Scientist: The target is PqqA binding protein.

Target sequence: MSAAPARSAEGTRLPAHAASTPPPLPDASVPALPRGVRLHHDRVRQTWVLLAPERVLKLDAVGLAVLERVDGARTFGAIVDDLAAAYNAPREQIAADASRFLDGLIARRMVDLAR

Starting binder sequence: QNPFDAFNDEEKDRYVELLFGFFDDFKDFIEENPGRDQKDALYEFYEIKSERYKGNAPATLALRPMFLYYLN

Predicted structure:
């Protein structure tokens, strides 16, 4: 009988599937807008944008709500608490959505972590 | 490589000021020229600002993302 990797490798590898889903930012993280990156209200198109070197990112309501609270001083946990209260939404959902949004900007160097 | 990263701190601050100013100035330009095609206005505004800030690296860099944003 082959001692070939059993379906237990599948069970073991199921945690690997979960590991491909990044955890939310730590609550103690402090997001900040780097130099050259600024939130701006474009009155010509009546929309909010994130201005950065070589690009301008159009924001939806969720992105705007998160970025309005990014000041380089508030922790991510405090931002999430404020958003959850302001939108009467589950904290866990807010944390996941805000973390996913900010992770995208961190990857583009449009947000950094002061801490 | 992003040319902004090569700027010193003062040049980076100047870039941000210019970028915001160009957005505000373009808003004023549009309001002063009502009914004009936006792309035509954008090209003229870009030419005016490019000539005014010729040789100013932070200004030249800051004008580009505003131009590309409104072009699209």
């Amino acid at each position: 009988m082959s001692a070939a990797p059993a379906r237990s490798a599948e069970g073991t590898r199921l945690p690997a599937h979960a590991a491909s889903t990044p955890p939310p930012l730590p609550d103690a993280s402090v997001p900040a807008l780097p130099r050259g990156v600024r939130l701006h209200h474009d009155r010509v198109r009546q929309t909010w944008v994130l201005l950065a070197p070589e690009r301008v990112l159009k924001l939806d309501a969720v992105g705007l709500a998160v970025l309005e609270r990014v000041d380089g001083a508030r922790t991510f946990g405090a931002i999430v608490d404020d958003l959850a209260a302001a939108y009467n939404a589950p904290r866990e959902q807010i944390a996941a959505d805000a973390s996913r949004f900010l992770d995208g900007l961190i990857a583009r160097r449009m947000v950094d972590l002061a801490r | 490589q992003n040319p902004f990263d090569a700027f010193n701190d003062e040049e980076k601050d100047r870039y941000v000021e210019l970028l915001f100013g160009f957005f505000d100035d373009f808003k004023d330009f549009i309001e002063e020229n009502p009914g004009r095609d936006q792309k035509d206005a954008l090209y003229e505004f870009y030419e005016i600002k490019s000539e005014r800030y010729k040789g100013n690296a932070p200004a030249t860099l800051a004008l580009r993302p505003m131009f590309l944003y409104y072009l699209n």

Colleague: Every structure and every gain, loss or tie here is computed, not measured.

Scientist: How would binding shift if the starting binder took on Y69->D?

Colleague: It would likely weaken sharply. On binder helix 3, Y69 hydrogen-bonds to the target's D42 and R45 and lies against its V49 and V56. With aspartate, no reliable bound arrangement emerges. Losing the ring while bringing negative charge near target D42 is a plausible cause. The start remains the current lead.

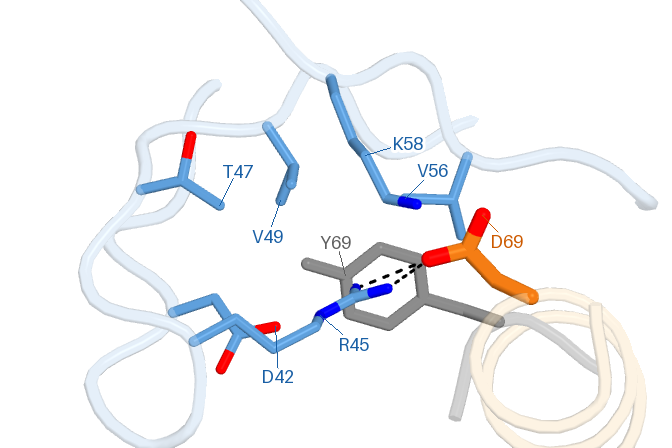
Binder Y69->D near target D42, R45, V49 and V56, with the old side chain gray, the new one orange and target residues blue. Dashes in these pictures mark polar contacts in a single prediction; the text goes by what most predictions agree on, which may be fewer bonds.

Scientist: Is the D9->E variant a stronger or weaker binder than the current lead?

Colleague: Neither; it is predicted to bind about equally, so it is set aside. The longer acid on helix 1 keeps the salt bridge to target R35 and adds a backbone hydrogen bond there. Binder F4, V16 and L19 lose some packing, which may offset that.

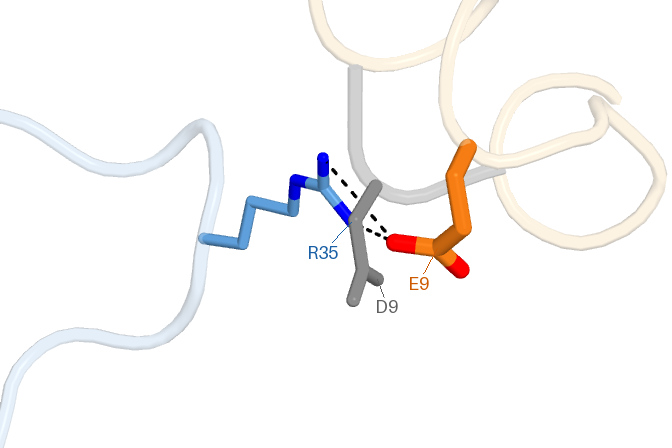
Binder D9->E beside target R35.

Scientist: What is the net effect of F23->M + P65->T?

Colleague: A predicted gain in binding. On helix 1, methionine keeps phenylalanine's contacts with target H40 and L51 and also reaches D42. On helix 3, threonine touches target R55 as well as the E54 that proline touches. Binder Y15 gains a hydrogen bond to the backbone of target E54, though binder F20 and Y69 lose some packing. Neither replacement can be credited alone, and both enter the current lead.

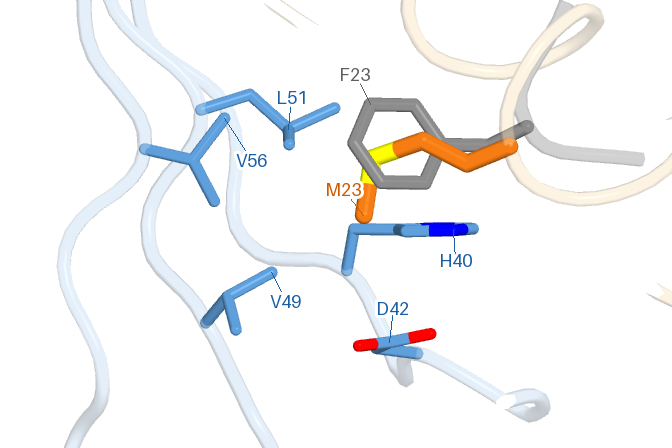
Binder F23->M near target H40, D42 and L51.

Scientist: Should D9->N be considered a downgrade from that lead?

Colleague: No, a predicted upgrade, and it is carried forward. Asparagine gives up the salt bridge but still rests against target R35, while binder V16 gains contact with target L51. A charge at position 9 seems unnecessary.

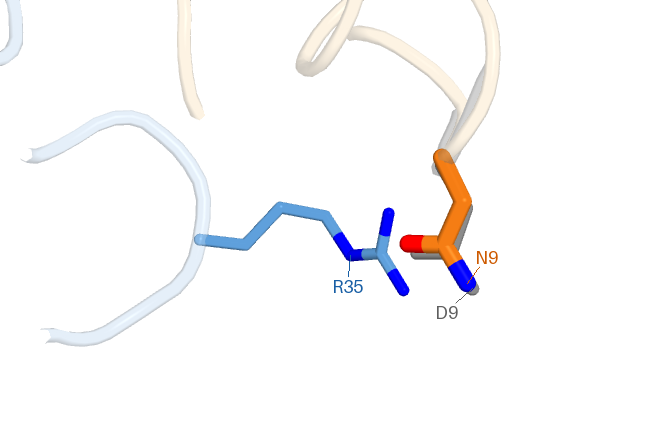
Binder D9->N beside target R35.

Scientist: Does D13->Q help or hurt?

Colleague: It is predicted to hurt badly. D13 on binder helix 1 forms a salt bridge with target R35, and with neutral glutamine the binder has no convincing placement. This charge pair may anchor the helix.

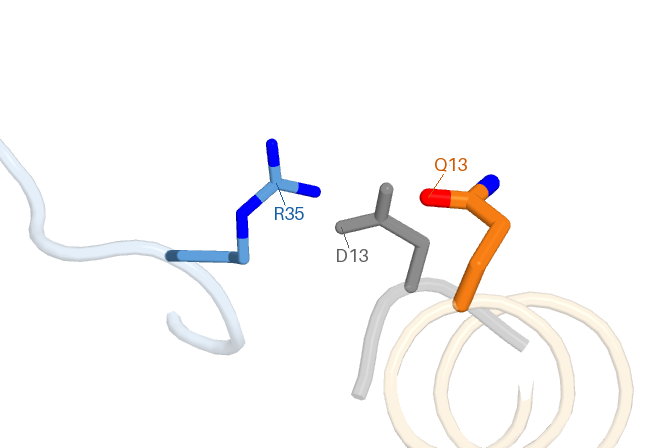
Binder D13->Q beside target R35.

Scientist: Would N9->E hurt how this binder sticks?

Colleague: Yes, it's predicted to hurt, so N9 stays. Glutamate keeps the contact with target R35 and restores a salt bridge, but binder V16 loses touch with target L51. The extra charge pair may come at the expense of packing nearby.

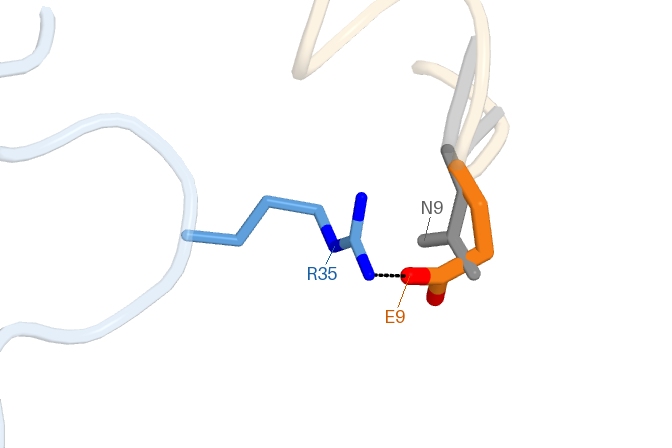
Binder N9->E beside target R35.

Scientist: How would binding shift with D13->E?

Colleague: It would probably weaken greatly, although the salt bridge to target R35 survives. Binder V16 again loses target L51. Glutamate and glutamine are both a carbon longer than aspartate, so their results suggest that length matters here and charge alone is not enough.

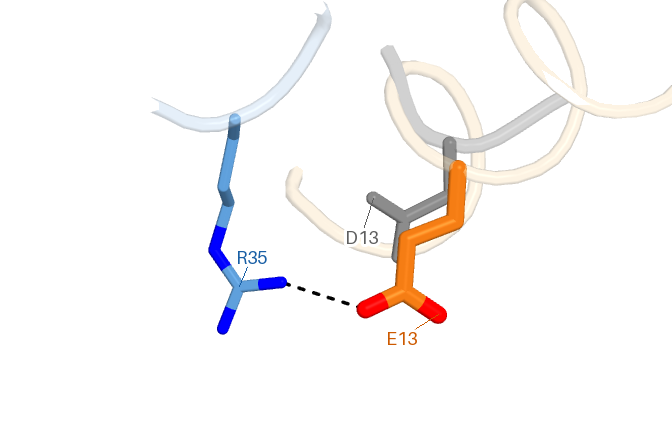
Binder D13->E beside target R35.

Scientist: Which better describes the F20->A variant, stronger or weaker?

Colleague: Stronger, by prediction, and it becomes the current lead. Phenylalanine on helix 1 leans on target R38 and H40, whereas alanine touches only H40. Binder D24 trades a salt bridge with target R43 for a hydrogen bond to target H40. Removing the bulky ring may let the helix settle better against this strand.

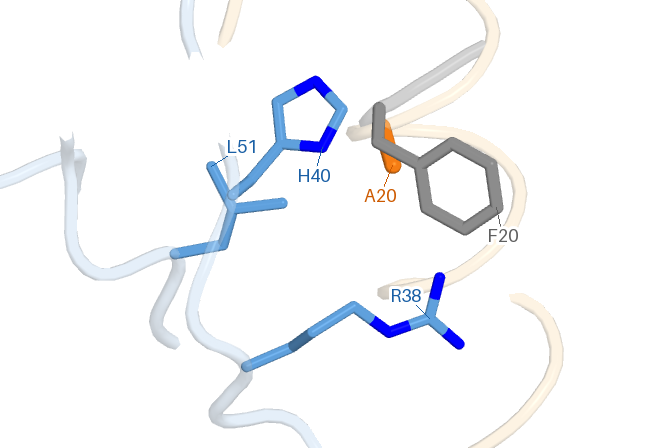
Binder F20->A near target R38, H40 and L51.

Scientist: What is the net effect of V16->E?

Colleague: A predicted loss in binding. Valine on helix 1 fits against target G36, R38 and L51. Glutamate forms a salt bridge with target R35 and a hydrogen bond to the G36 backbone, but leaves R38 and L51. Binder Y15 also loses its hold on target A52. The new polar contacts apparently cannot replace valine's compact, nonpolar fit.

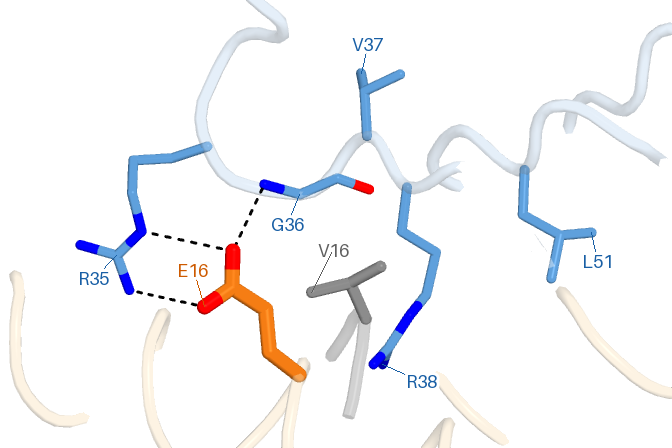
Binder V16->E near target R35, G36, R38 and L51.

Scientist: Should M23->R count as a downgrade?

Colleague: Yes, a severe one is expected. Methionine nestles against target H40, D42 and L51, while the arginine variant yields no dependable complex. Despite the nearby acid, the site probably cannot accommodate a long, charged side chain where nonpolar methionine or phenylalanine fits.

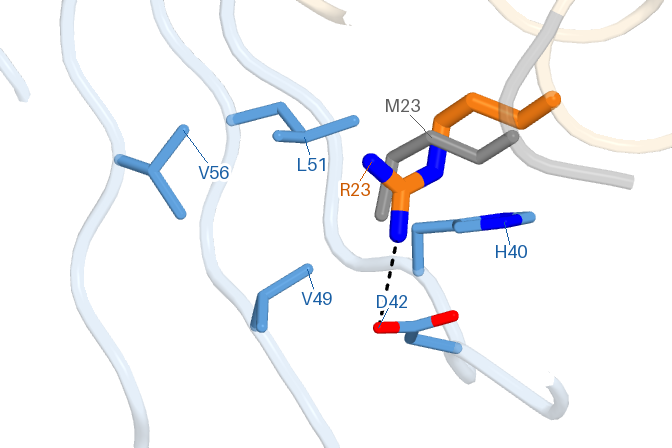
Binder M23->R near target H40, D42 and L51.

Scientist: Does D28->E help or hurt?

Colleague: Neither, as modelled, so the current lead keeps D28. Aspartate forms a salt bridge with target R43, and glutamate makes no lasting target contact. That bridge seems to contribute little, as is common for charge pairs exposed to water.

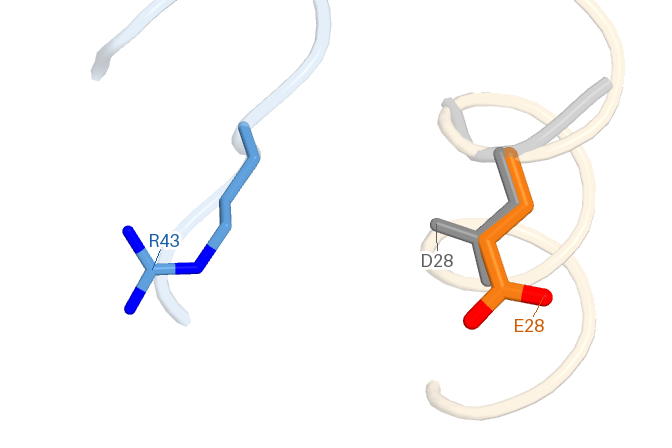
Binder D28->E near target R43.

Scientist: Would P3->F hurt binding?

Colleague: No, it likely has no real effect, and P3 stays. In this binder loop, proline and phenylalanine both only graze target E54, so the larger ring appears to find nothing to grip.

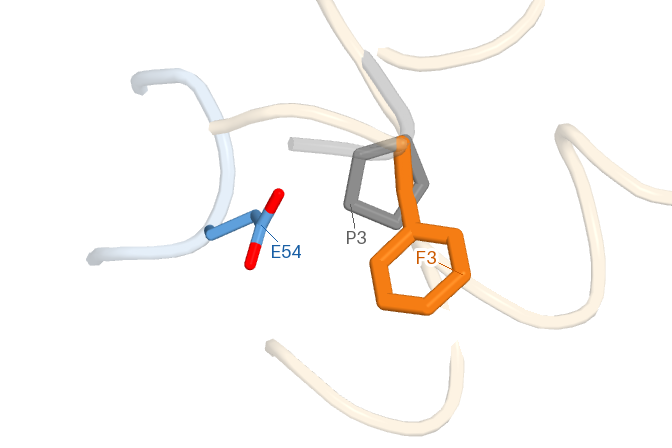
Binder P3->F near target E54.

Scientist: How would binding shift if the binder took on F4->W?

Colleague: It would probably not shift. In the same loop, F4 covers target G36 and P53. Tryptophan keeps both and reaches target R35, and binder N2 gains a hydrogen bond to target E54. These additions bring no clear predicted benefit, so F4 remains.

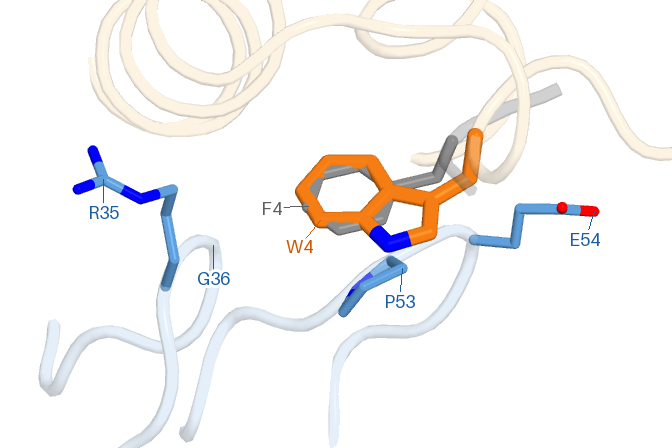
Binder F4->W near target R35, G36, P53 and E54.

Scientist: Is the E17->Y variant stronger or weaker than the current lead?

Colleague: Neither; its expected binding is equivalent, and it is not kept. Glutamate on helix 1 forms a salt bridge with target R38, which tyrosine merely brushes. This looks like another dispensable charge pair.

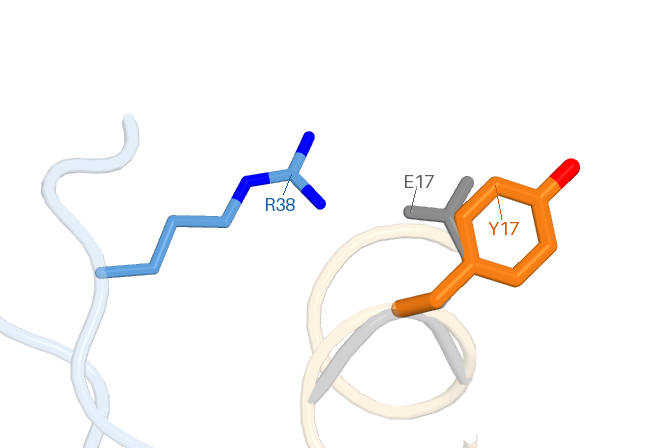
Binder E17->Y near target R38.

Scientist: What is the net effect of Y70->F?

Colleague: Essentially none is predicted, so Y70 stays. Removing the hydroxyl on helix 3 costs a hydrogen bond to target D42. The ring still lies against target D42, V44 and R45, and the backbone hydrogen bond to R45 persists. The ring probably matters more than its hydroxyl.

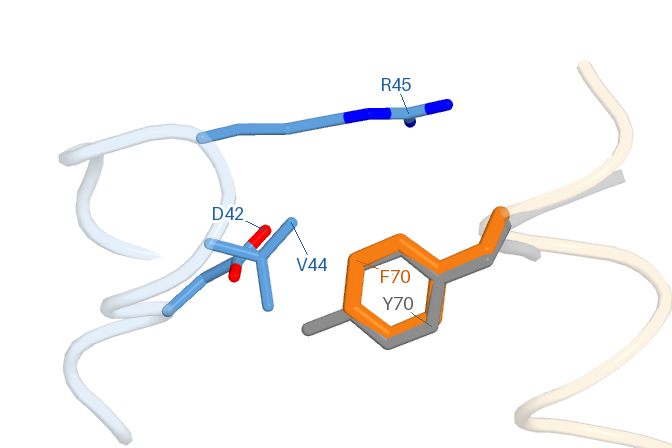
Binder Y70->F near target D42, V44 and R45.

Scientist: Is E17->F + R64->K a downgrade?

Colleague: No, it is modelled as a lateral move, and neither is adopted. Phenylalanine exchanges the salt bridge with target R38 for a glancing contact. On helix 3, arginine only skims target E54, and lysine has no consistent partner. Both positions seem peripheral.

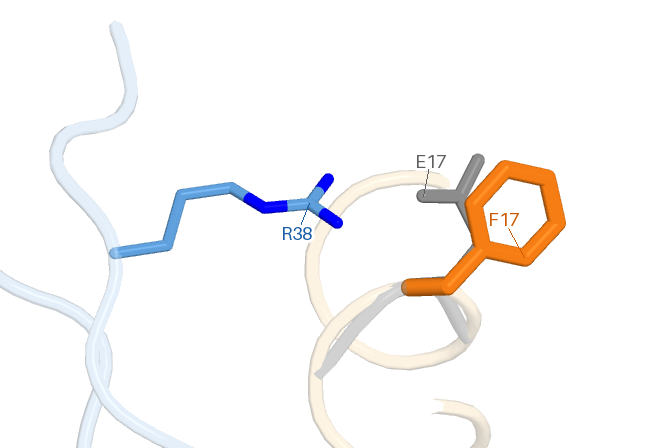
Binder E17->F near target R38.

Scientist: Does N9->D + D28->E help or hurt?

Colleague: Neither, by prediction, so the current lead stands. Aspartate replaces asparagine's hydrogen bond to target R35 with a salt bridge, while binder position 28 loses its bridge to target R43. The contacts don't explain why asparagine's earlier advantage fails to show; it may depend on the surrounding sequence.

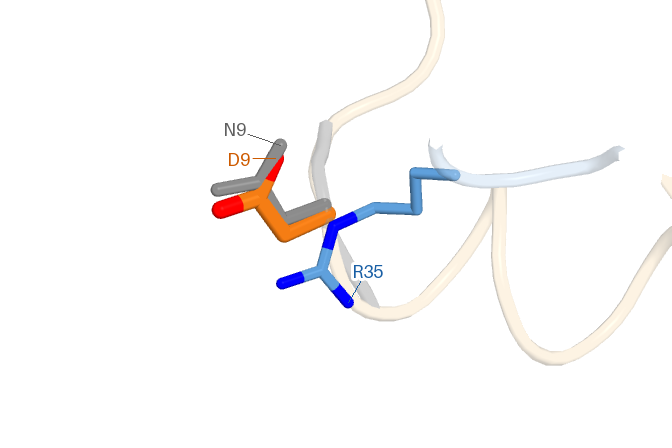
Binder N9->D beside target R35.

Scientist: Which variant ranks best overall?

Colleague: The one carrying D9->N + F20->A + F23->M + P65->T. It is predicted to bind far better than the start, with a confidently modelled interface.

Its sequence: QNPFDAFNNEEKDRYVELLAGFMDDFKDFIEENPGRDQKDALYEFYEIKSERYKGNAPATLALRTMFLYYLN

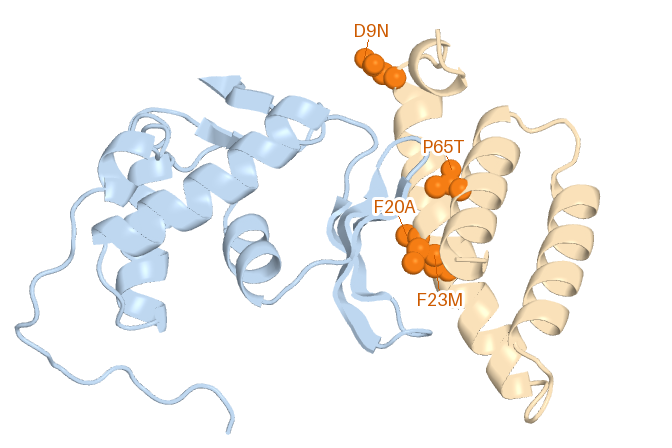
The whole final complex, with the target pale blue, the binder pale orange and side chains that differ from the start as orange spheres.

Scientist: What does this target want from a binder?

Colleague: On binder helix 1, the predictions favor a short acid, D13, against target R35, with nonpolar V16 and M23 against target L51. They favor a small residue at binder position 20, facing target H40. Neutral N9 does as well as or better than an acid, depending on the background. On helix 3, they favor Y69 and an aromatic ring at position 70, against the target's D42 to R45 stretch. The gain from binder T65 and M23 is established only as a pair.

The predictions argue against lengthening binder D13, or putting glutamate at 16, arginine at 23 or aspartate at 69. Larger rings at binder positions 3 and 4 add little, and the salt bridges from 17 and 28 appear optional. Overall, they favor a close fit at the central positions over additional charge pairs.